# Mutating a minibinder against Fusobacterium HU

The target is the DNA-binding protein HU from Fusobacterium.

Target sequence: MDKLQFIKKYKENYEKRITNADAKKDVEAFLNLIEDNIVEAGSIKFKGVGTFSLLKRKPRVISNPKTRERMTIYPLPIVKFIPTKVKTVK

Starting binder: SNEESVENIQEAIKELAERYEKNGGSLEEFKELAAEAGVEQLRENGIDISLEDFKEFLDKVLEQ

Backbone model:
């Protein structure tokens, strides 16, 4: 839903007539480019902007509150963004 | 690490945002929509990220 909404809004903000396929292609190319670099590199530094770091999270063992059986939860890897500290104020 | 690809990503973001704004969209709306779509796509591919972190990335790119 969110990606489809982005494509629709992007197309609506074009002065020239474009197709839904053109808008979809532009939005998807943008998102794929970001995803591929995060997934492949594991850590990506954007000069003057910051760094994306891929962090694997530990599995957790919890008790099912209804059955009291133990189960293991495997959280997704998480990407953190650490902005570059830039002296832009005073 | 591929510095040329990183620079190309930054330029692509700026160009997409510029077109969005020139054609009557607000930059804040662009950032919200792009971040929501990016978070959704990454999660579909097995990677988590906070909406706040993605928005901060976009803010920093577009400040330049």
């Amino acid at each position: 839903m969110d990606k489809l909404q982005f494509i629709k809004k992007y197309k609506e903000n074009y002065e020239k007539r474009i197709t839904n396929a053109d808008a979809k292609k532009d939005v998807e190319a943008f998102l794929n480019l970001i995803e591929d670099n995060i997934v492949e590199a594991g850590s990506i530094k954007f000069k003057g902007v910051g760094t994306f770091s891929l962090l694997k999270r530990k599995p957790r063992v919890i008790s099912n509150p209804k059955t009291r059986e133990r189960m293991t939860i495997y959280p997704l890897p998480i990407v953190k963004f650490i902005p570059t500290k830039v002296k832009t104020v005073k | 690490s591929n510095e040329e690809s990183v620079e190309n990503i930054q330029e692509a973001i700026k160009e997409l945002a510029e077109r969005y704004e020139k054609n009557g969209g607000s930059l804040e709306e662009f950032k919200e929509l792009a971040a929501e779509a990016g978070v959704e796509q990454l999660r579909e591919n097995g990677i988590d990220i906070s909406l706040e972190d993605f928005k901060e990335f976009l803010d920093k790119v577009l400040e330049q």

All structures and binding effects described here are predicted by computer rather than measured in a laboratory.

## I13Y + A37E

Q: Binder I13 touches target F30, and binder A37 sits against target K3, F6 and L31. What happens when both become larger and more polar?

A: Predicted binding is essentially unchanged, so the starting design remains the incumbent, the best so far and the basis for the next variant. Y13 adds target V27, but E37 only grazes target Y14, and the binder shifts. Gains and losses may cancel.

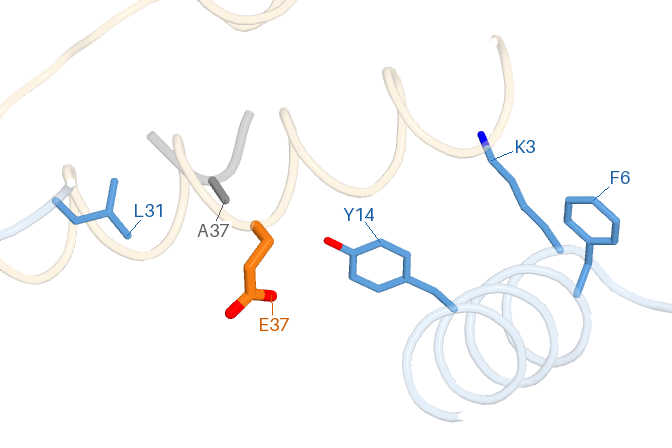
A37E near target K3, F6, Y14 and L31, with the old side chain gray, the new one orange and target residues blue. The close-ups each come from a single predicted structure, whose polar contacts are dashed; some don't hold up in repeat predictions, and the text doesn't count them.

## Y20A + I49R

Q: Binder Y20, in helix 1, contacts target Y10 and N13, while binder loop residue I49 meets target F52 and V79. How do alanine and arginine compare?

A: The predicted effect is strongly negative, and the variant is dropped. It cannot be placed reliably on the target, so its contacts are unknown. Removing a ring and putting charge into a hydrophobic patch are both plausible causes.

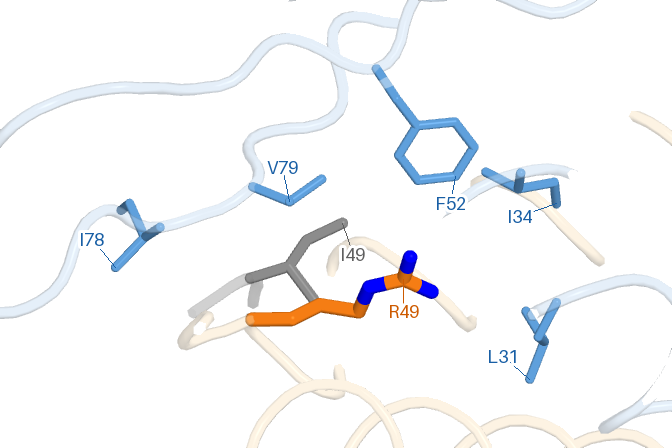
I49R near target I34, F52 and V79.

## D53I + K60M

Q: In binder helix 3, D53 hydrogen-bonds to the backbone of target F81, and K60 lies against target V49 and F81. What do hydrophobic replacements do?

A: They leave predicted binding about level, and the incumbent stays. I53 touches F81 without the hydrogen bond, while M60 adds target P83, perhaps an even trade.

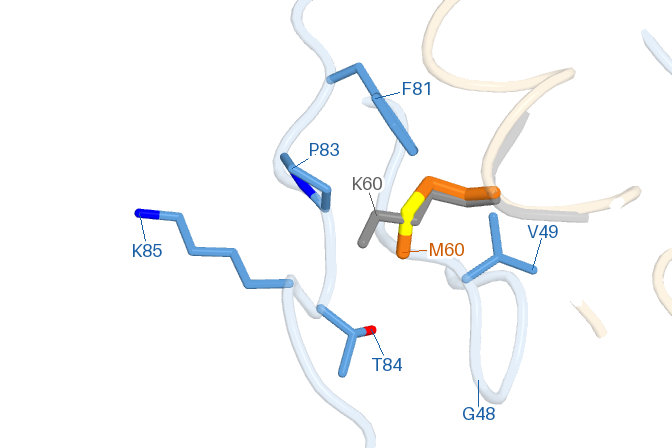
K60M near target V49, F81 and P83.

## I13V + L42N

Q: Binder I13 meets target F30, and L42 in binder helix 2 leans on target E35. What if the first shrinks and the second turns polar?

A: The predicted effect is neutral, and the pair is not kept. Valine still reaches F30, while asparagine only skims E35, suggesting some latitude at both positions.

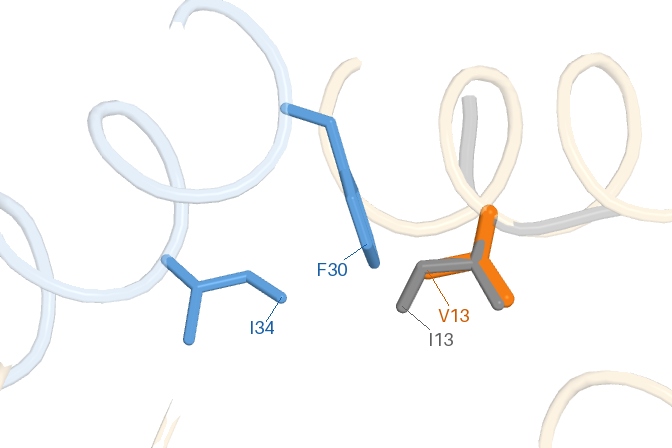
I13V beside target F30 and I34.

## R19K + N23A

Q: Binder R19 forms a salt bridge with target D26. Binder N23 touches target N13 and Y14 and hydrogen-bonds to the N13 backbone. What follows from lysine and alanine?

A: Predicted binding holds steady, as does the incumbent. K19 preserves the salt bridge and adds Y14. A23 keeps both neighbors without the hydrogen bond, which may therefore matter little.

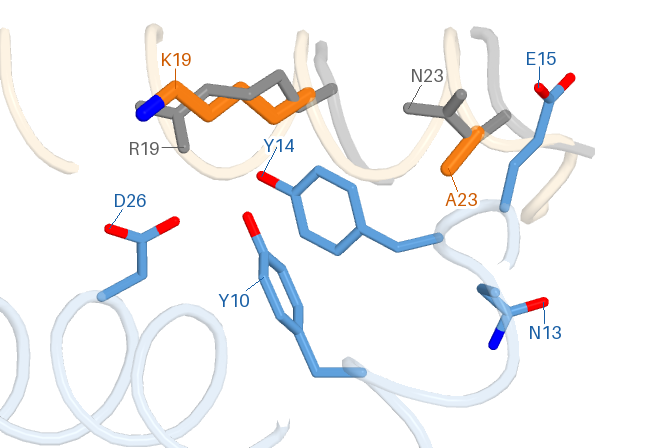
R19K + N23A near target N13, Y14 and D26.

## V6A + R19K

Q: Binder V6, early in helix 1, rests on target F46. What does trimming it do, alongside lysine in place of binder R19, the partner of target D26?

A: The modelled interface improves, and this variant becomes the incumbent. A6 touches target I44 as well as F46, while K19 only brushes target Y10, Y14 and D26. Binder S5 gains a hydrogen bond to target N37, and binder I9 and A12 reach target I34 and F30, respectively. Alanine may let helix 1 settle closer, though neither mutation is tested alone.

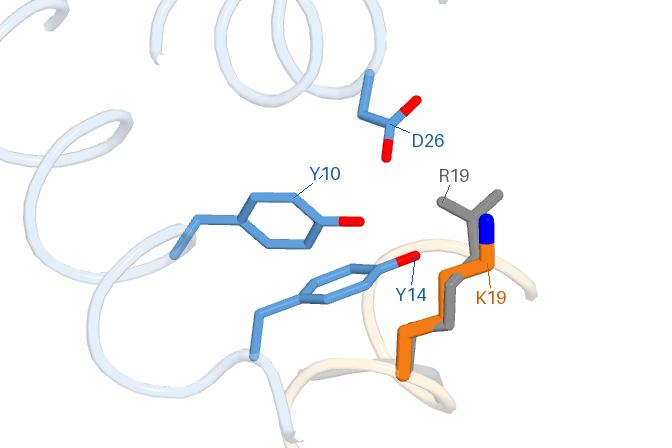
R19K near target Y10, Y14 and D26.

## S5Q + A6L

Q: Binder S5 hydrogen-bonds to target N37, and binder A6 sits against target I44 and F46. How do longer side chains fare?

A: This variant is expected to be a weaker binder and is set aside. Q5 loses the hydrogen bond, although L6 keeps its neighbors and adds N37. Farther away, binder F30 loses target F6. Extra bulk here may disturb how the helices sit.

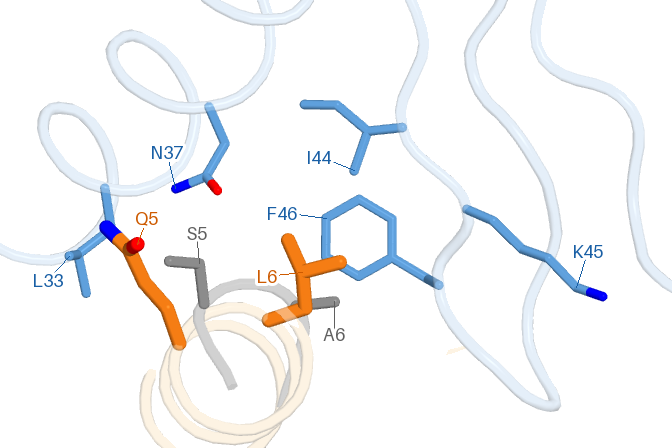
S5Q + A6L near target L33, N37, I44 and F46.

## I47L + K60R

Q: Binder loop residue I47 has only glancing contacts, including target V39 and V79, while binder K60 meets target V49 and F81. Do conservative mutations make a difference?

A: Predicted binding is about the same, so neither is adopted. L47 settles against V79, and R60 adds target P83 and a hydrogen bond to the backbone of target T84. Losses along binder helix 1, including the S5 hydrogen bond, may offset this.

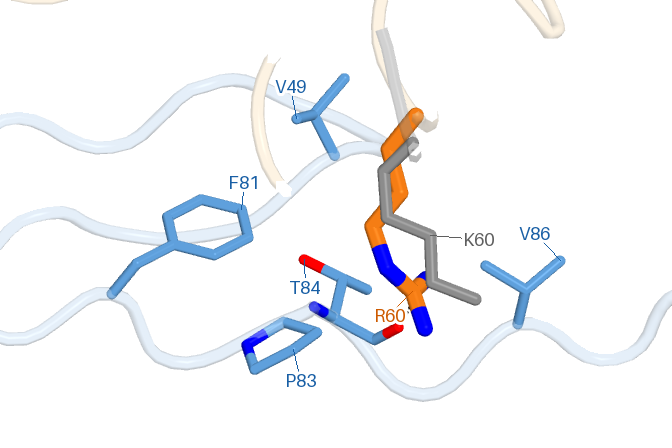
K60R near target V49, F81, P83 and T84.

## N45S + E56R

Q: Binder N45 hydrogen-bonds to target E35, and binder E56 touches target F81. What comes of shortening one and reversing the other's charge?

A: The modelled interface is no better or worse, and the incumbent stands. S45 retains the hydrogen bond, and R56 touches target F81 and P83. The sign of the charge at position 56 seems to matter little.

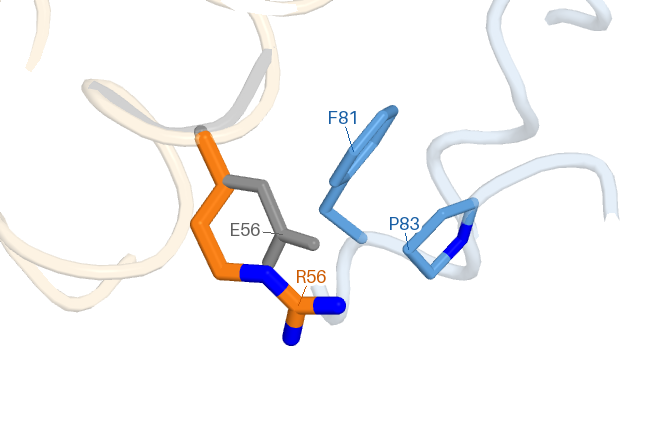
E56R beside target F81 and P83.

## N23E + L42F

Q: Binder N23 now touches target N13, Y14 and E15, bonding to the E15 backbone, and binder L42 contacts target E35. What do an acid and an aromatic ring bring?

A: There is no real change in predicted binding, and neither mutation is retained. F42 adds target I34, I38 and V79, but E23 has no consistent partner, possibly because E15 repels it. One effect may balance the other.

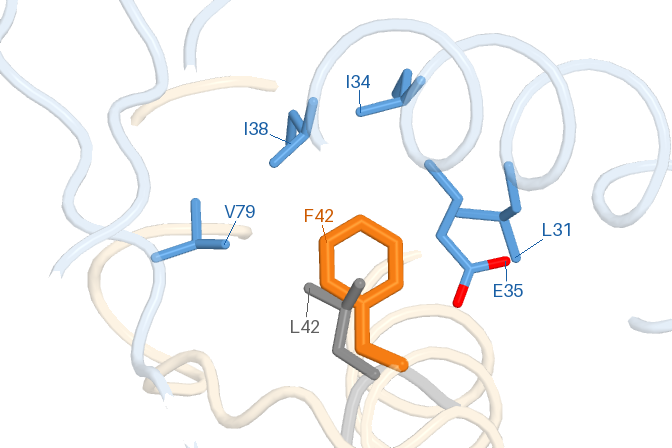
L42F among target I34, E35, I38 and V79.

## L16G + A34L

Q: L16 in binder helix 1 contacts target F6, Y10, D26 and F30, while A34 in binder helix 2 touches target F6. What if leucine moves from one site to the other?

A: The pair is predicted to diminish binding and is discarded. L34 adds target F30, but G16 retains only a faint contact with Y10. Glycine probably leaves a hole and may destabilize the helix, although crowding by L34 could contribute.

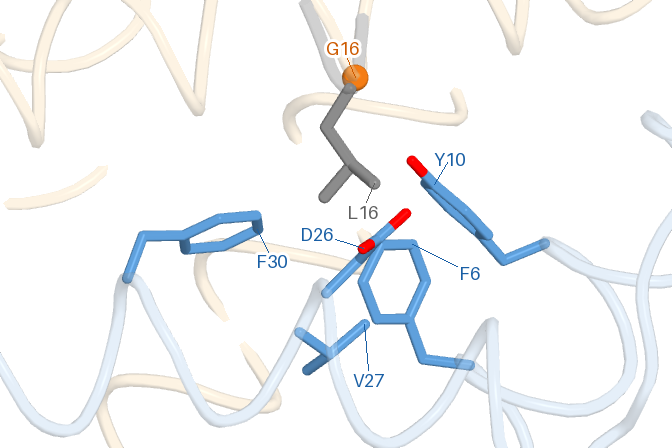
L16G near target F6, Y10, D26 and F30.

## I13V + E56L

Q: Binder I13 rests on target F30, and binder E56 on target F81. How do valine and leucine perform?

A: Together they are predicted to boost binding, and both join V6A + R19K in the incumbent. V13 keeps F30, L56 covers target F81 and P83, and binder I9 picks up target N37. Arginine also reached P83 without a net gain, so leucine's nonpolar character may be what suits this patch. The two mutations' contributions are not separated, however.

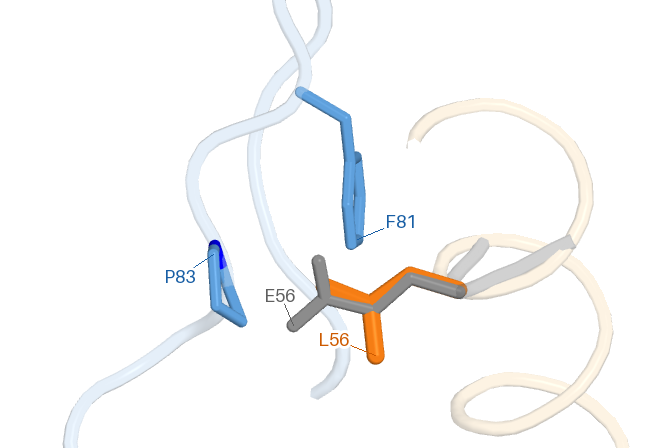
E56L beside target F81 and P83.

## Y20V + A34W

Q: Binder Y20 lies against target F6, K9, Y10 and N13, hydrogen-bonding to the last, and binder A34 touches target F6. What happens with a ring removed at 20 and added at 34?

A: The modelled interface deteriorates sharply, leaving the incumbent in place. V20 holds only Y10, while W34 touches target F6 and F30. Both variants lacking Y20 fare very poorly, which suggests the tyrosine matters, but each carries a second mutation, and tryptophan may be too large here.

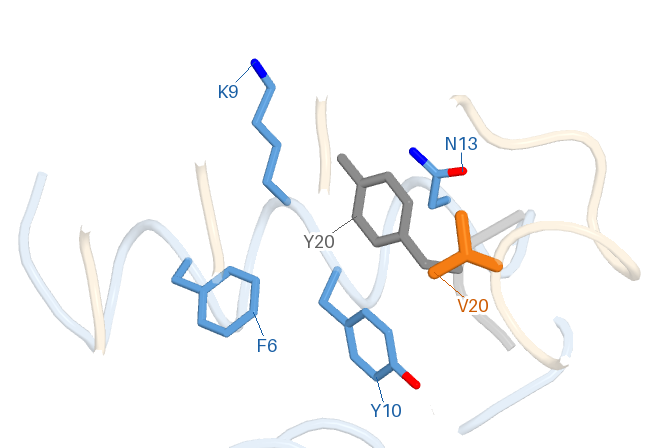
Y20V near target F6, K9, Y10 and N13.

## D53W + F57I

Q: Binder D53 bonds to the backbone of target F81, and binder F57 nestles among target F46, V49, F52 and F81. What do tryptophan and isoleucine change?

A: Predicted binding is greatly reduced, and the variant is dropped. W53 touches target K80 and F81 without the hydrogen bond, and I57 keeps only F46 and F52. Losing that bond was tolerated in D53I + K60M, so the missing F57 ring or the bulk of W53 is the likelier cause.

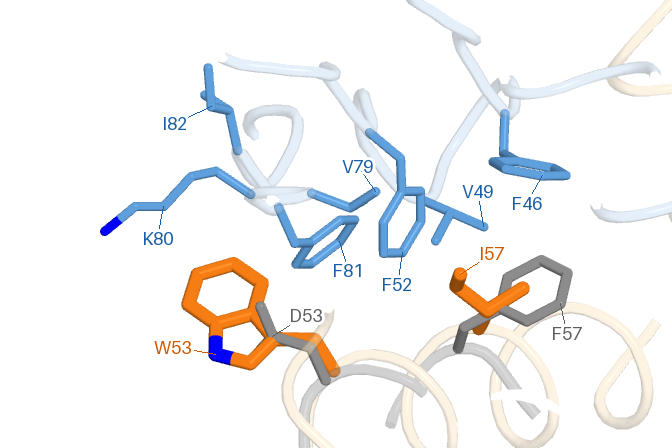
D53W + F57I near target F46, V49, F52, K80 and F81.

## K19Y + G46W

Q: In the incumbent, binder K19 touches target Y10 and Y14 and forms a salt bridge with target D26. Binder loop residue G46 grazes target L76 and P77. How do two aromatic replacements fare?

A: This is expected to be a much weaker binder, and it is not kept. With no dependable binding arrangement, contacts cannot explain the result. Tyrosine cannot form the salt bridge, and the loop may need glycine's flexibility, but both explanations are conjecture.

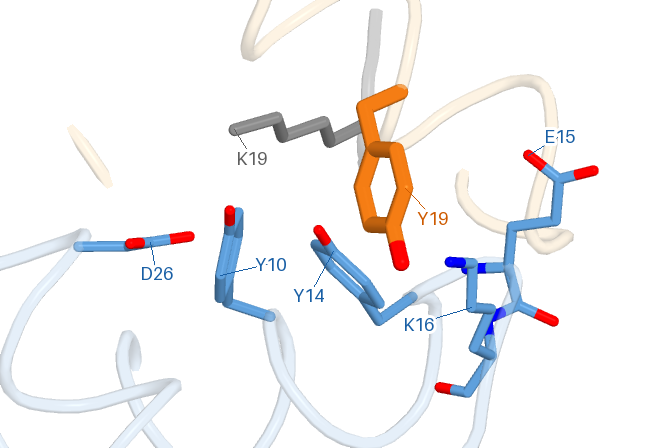
K19Y overlaid on the earlier design's pose, near target Y10, Y14 and D26.

## K22L + D48I

Q: Binder K22 touches target E15. Binder D48 forms a salt bridge with target R57, contacts target L76 and I78, and shares backbone hydrogen bonds with target P77 and V79. What if both become hydrophobic?

A: The predicted effect is heavily negative, so the incumbent remains. L22 has no lasting contact, while I48 keeps everything except the salt bridge. Losing charges that complement R57 and E15 probably explains the drop, in unknown proportions.

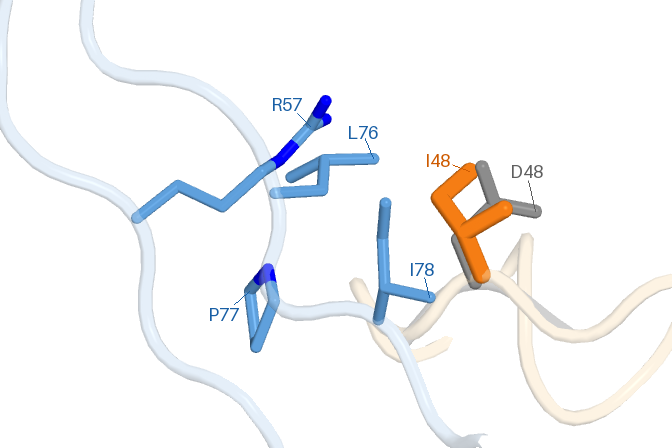
D48I near target R57, L76, P77 and I78.

## L33T + L56F

Q: Binder L33, in helix 2, lies along target Q5, F6 and K9, and binder L56 covers target F81 and P83. What do threonine and phenylalanine do?

A: They are predicted to diminish binding substantially and are not carried forward. F56 keeps the same partners, but T33 loses its own and merely skims target N20, A23 and K24. Binder L16 also loses target F6 and Y10. This hints that the short, polar threonine unsettles the fit around F6, though F56 could share the blame.

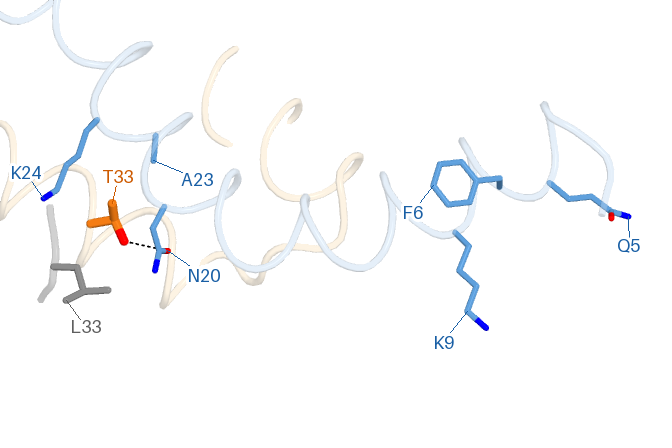
L33T with target Q5, F6, K9, N20, A23 and K24.

## V6A + I13V + R19K + E56L

The best design overall is the last incumbent: SNEESAENIQEAVKELAEKYEKNGGSLEEFKELAAEAGVEQLRENGIDISLEDFKLFLDKVLEQ

It is expected to be a much stronger binder than the starting design, and its interface is modelled with confidence.

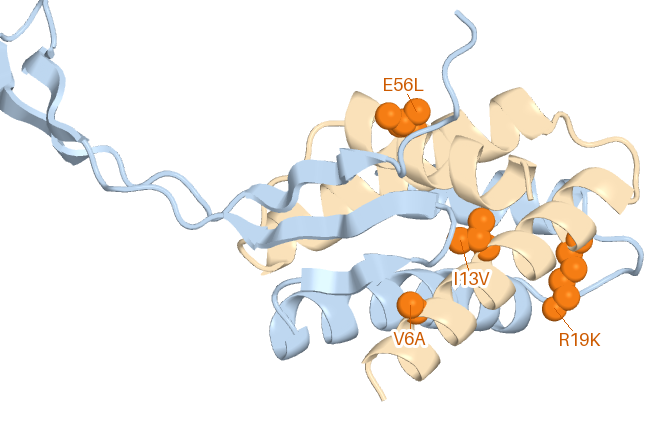
The final complex, with the target pale blue, the binder pale orange and the side chains of V6A + I13V + R19K + E56L as orange spheres.

## What this target wants from a binder

Because mutations come in pairs, lessons about single positions are inferences. The predictions favor hydrophobic coverage of two target regions. Around target F6, Y10 and F30, that means leucines at binder positions 16 and 33, tyrosine at 20 and a compact residue such as valine at 13. Around target F46, V49, F52, V79 and F81, it means isoleucines at binder positions 9 and 49, phenylalanine at 57 and leucine at 56.

They also favor small residues at binder positions 5, 6, 34 and 46, aspartate at 48 facing target R57, and positive side chains at 19 and 22 near target D26 and E15. Binder positions 23, 42, 45, 47 and 60 appear more forgiving.

For predicted binding, the things to avoid are shrinking the large hydrophobic anchors, putting charge at binder position 49, enlarging the small residues and removing complementary charges. New contacts at one site often come with losses at another, so each variant has to be judged across the whole interface.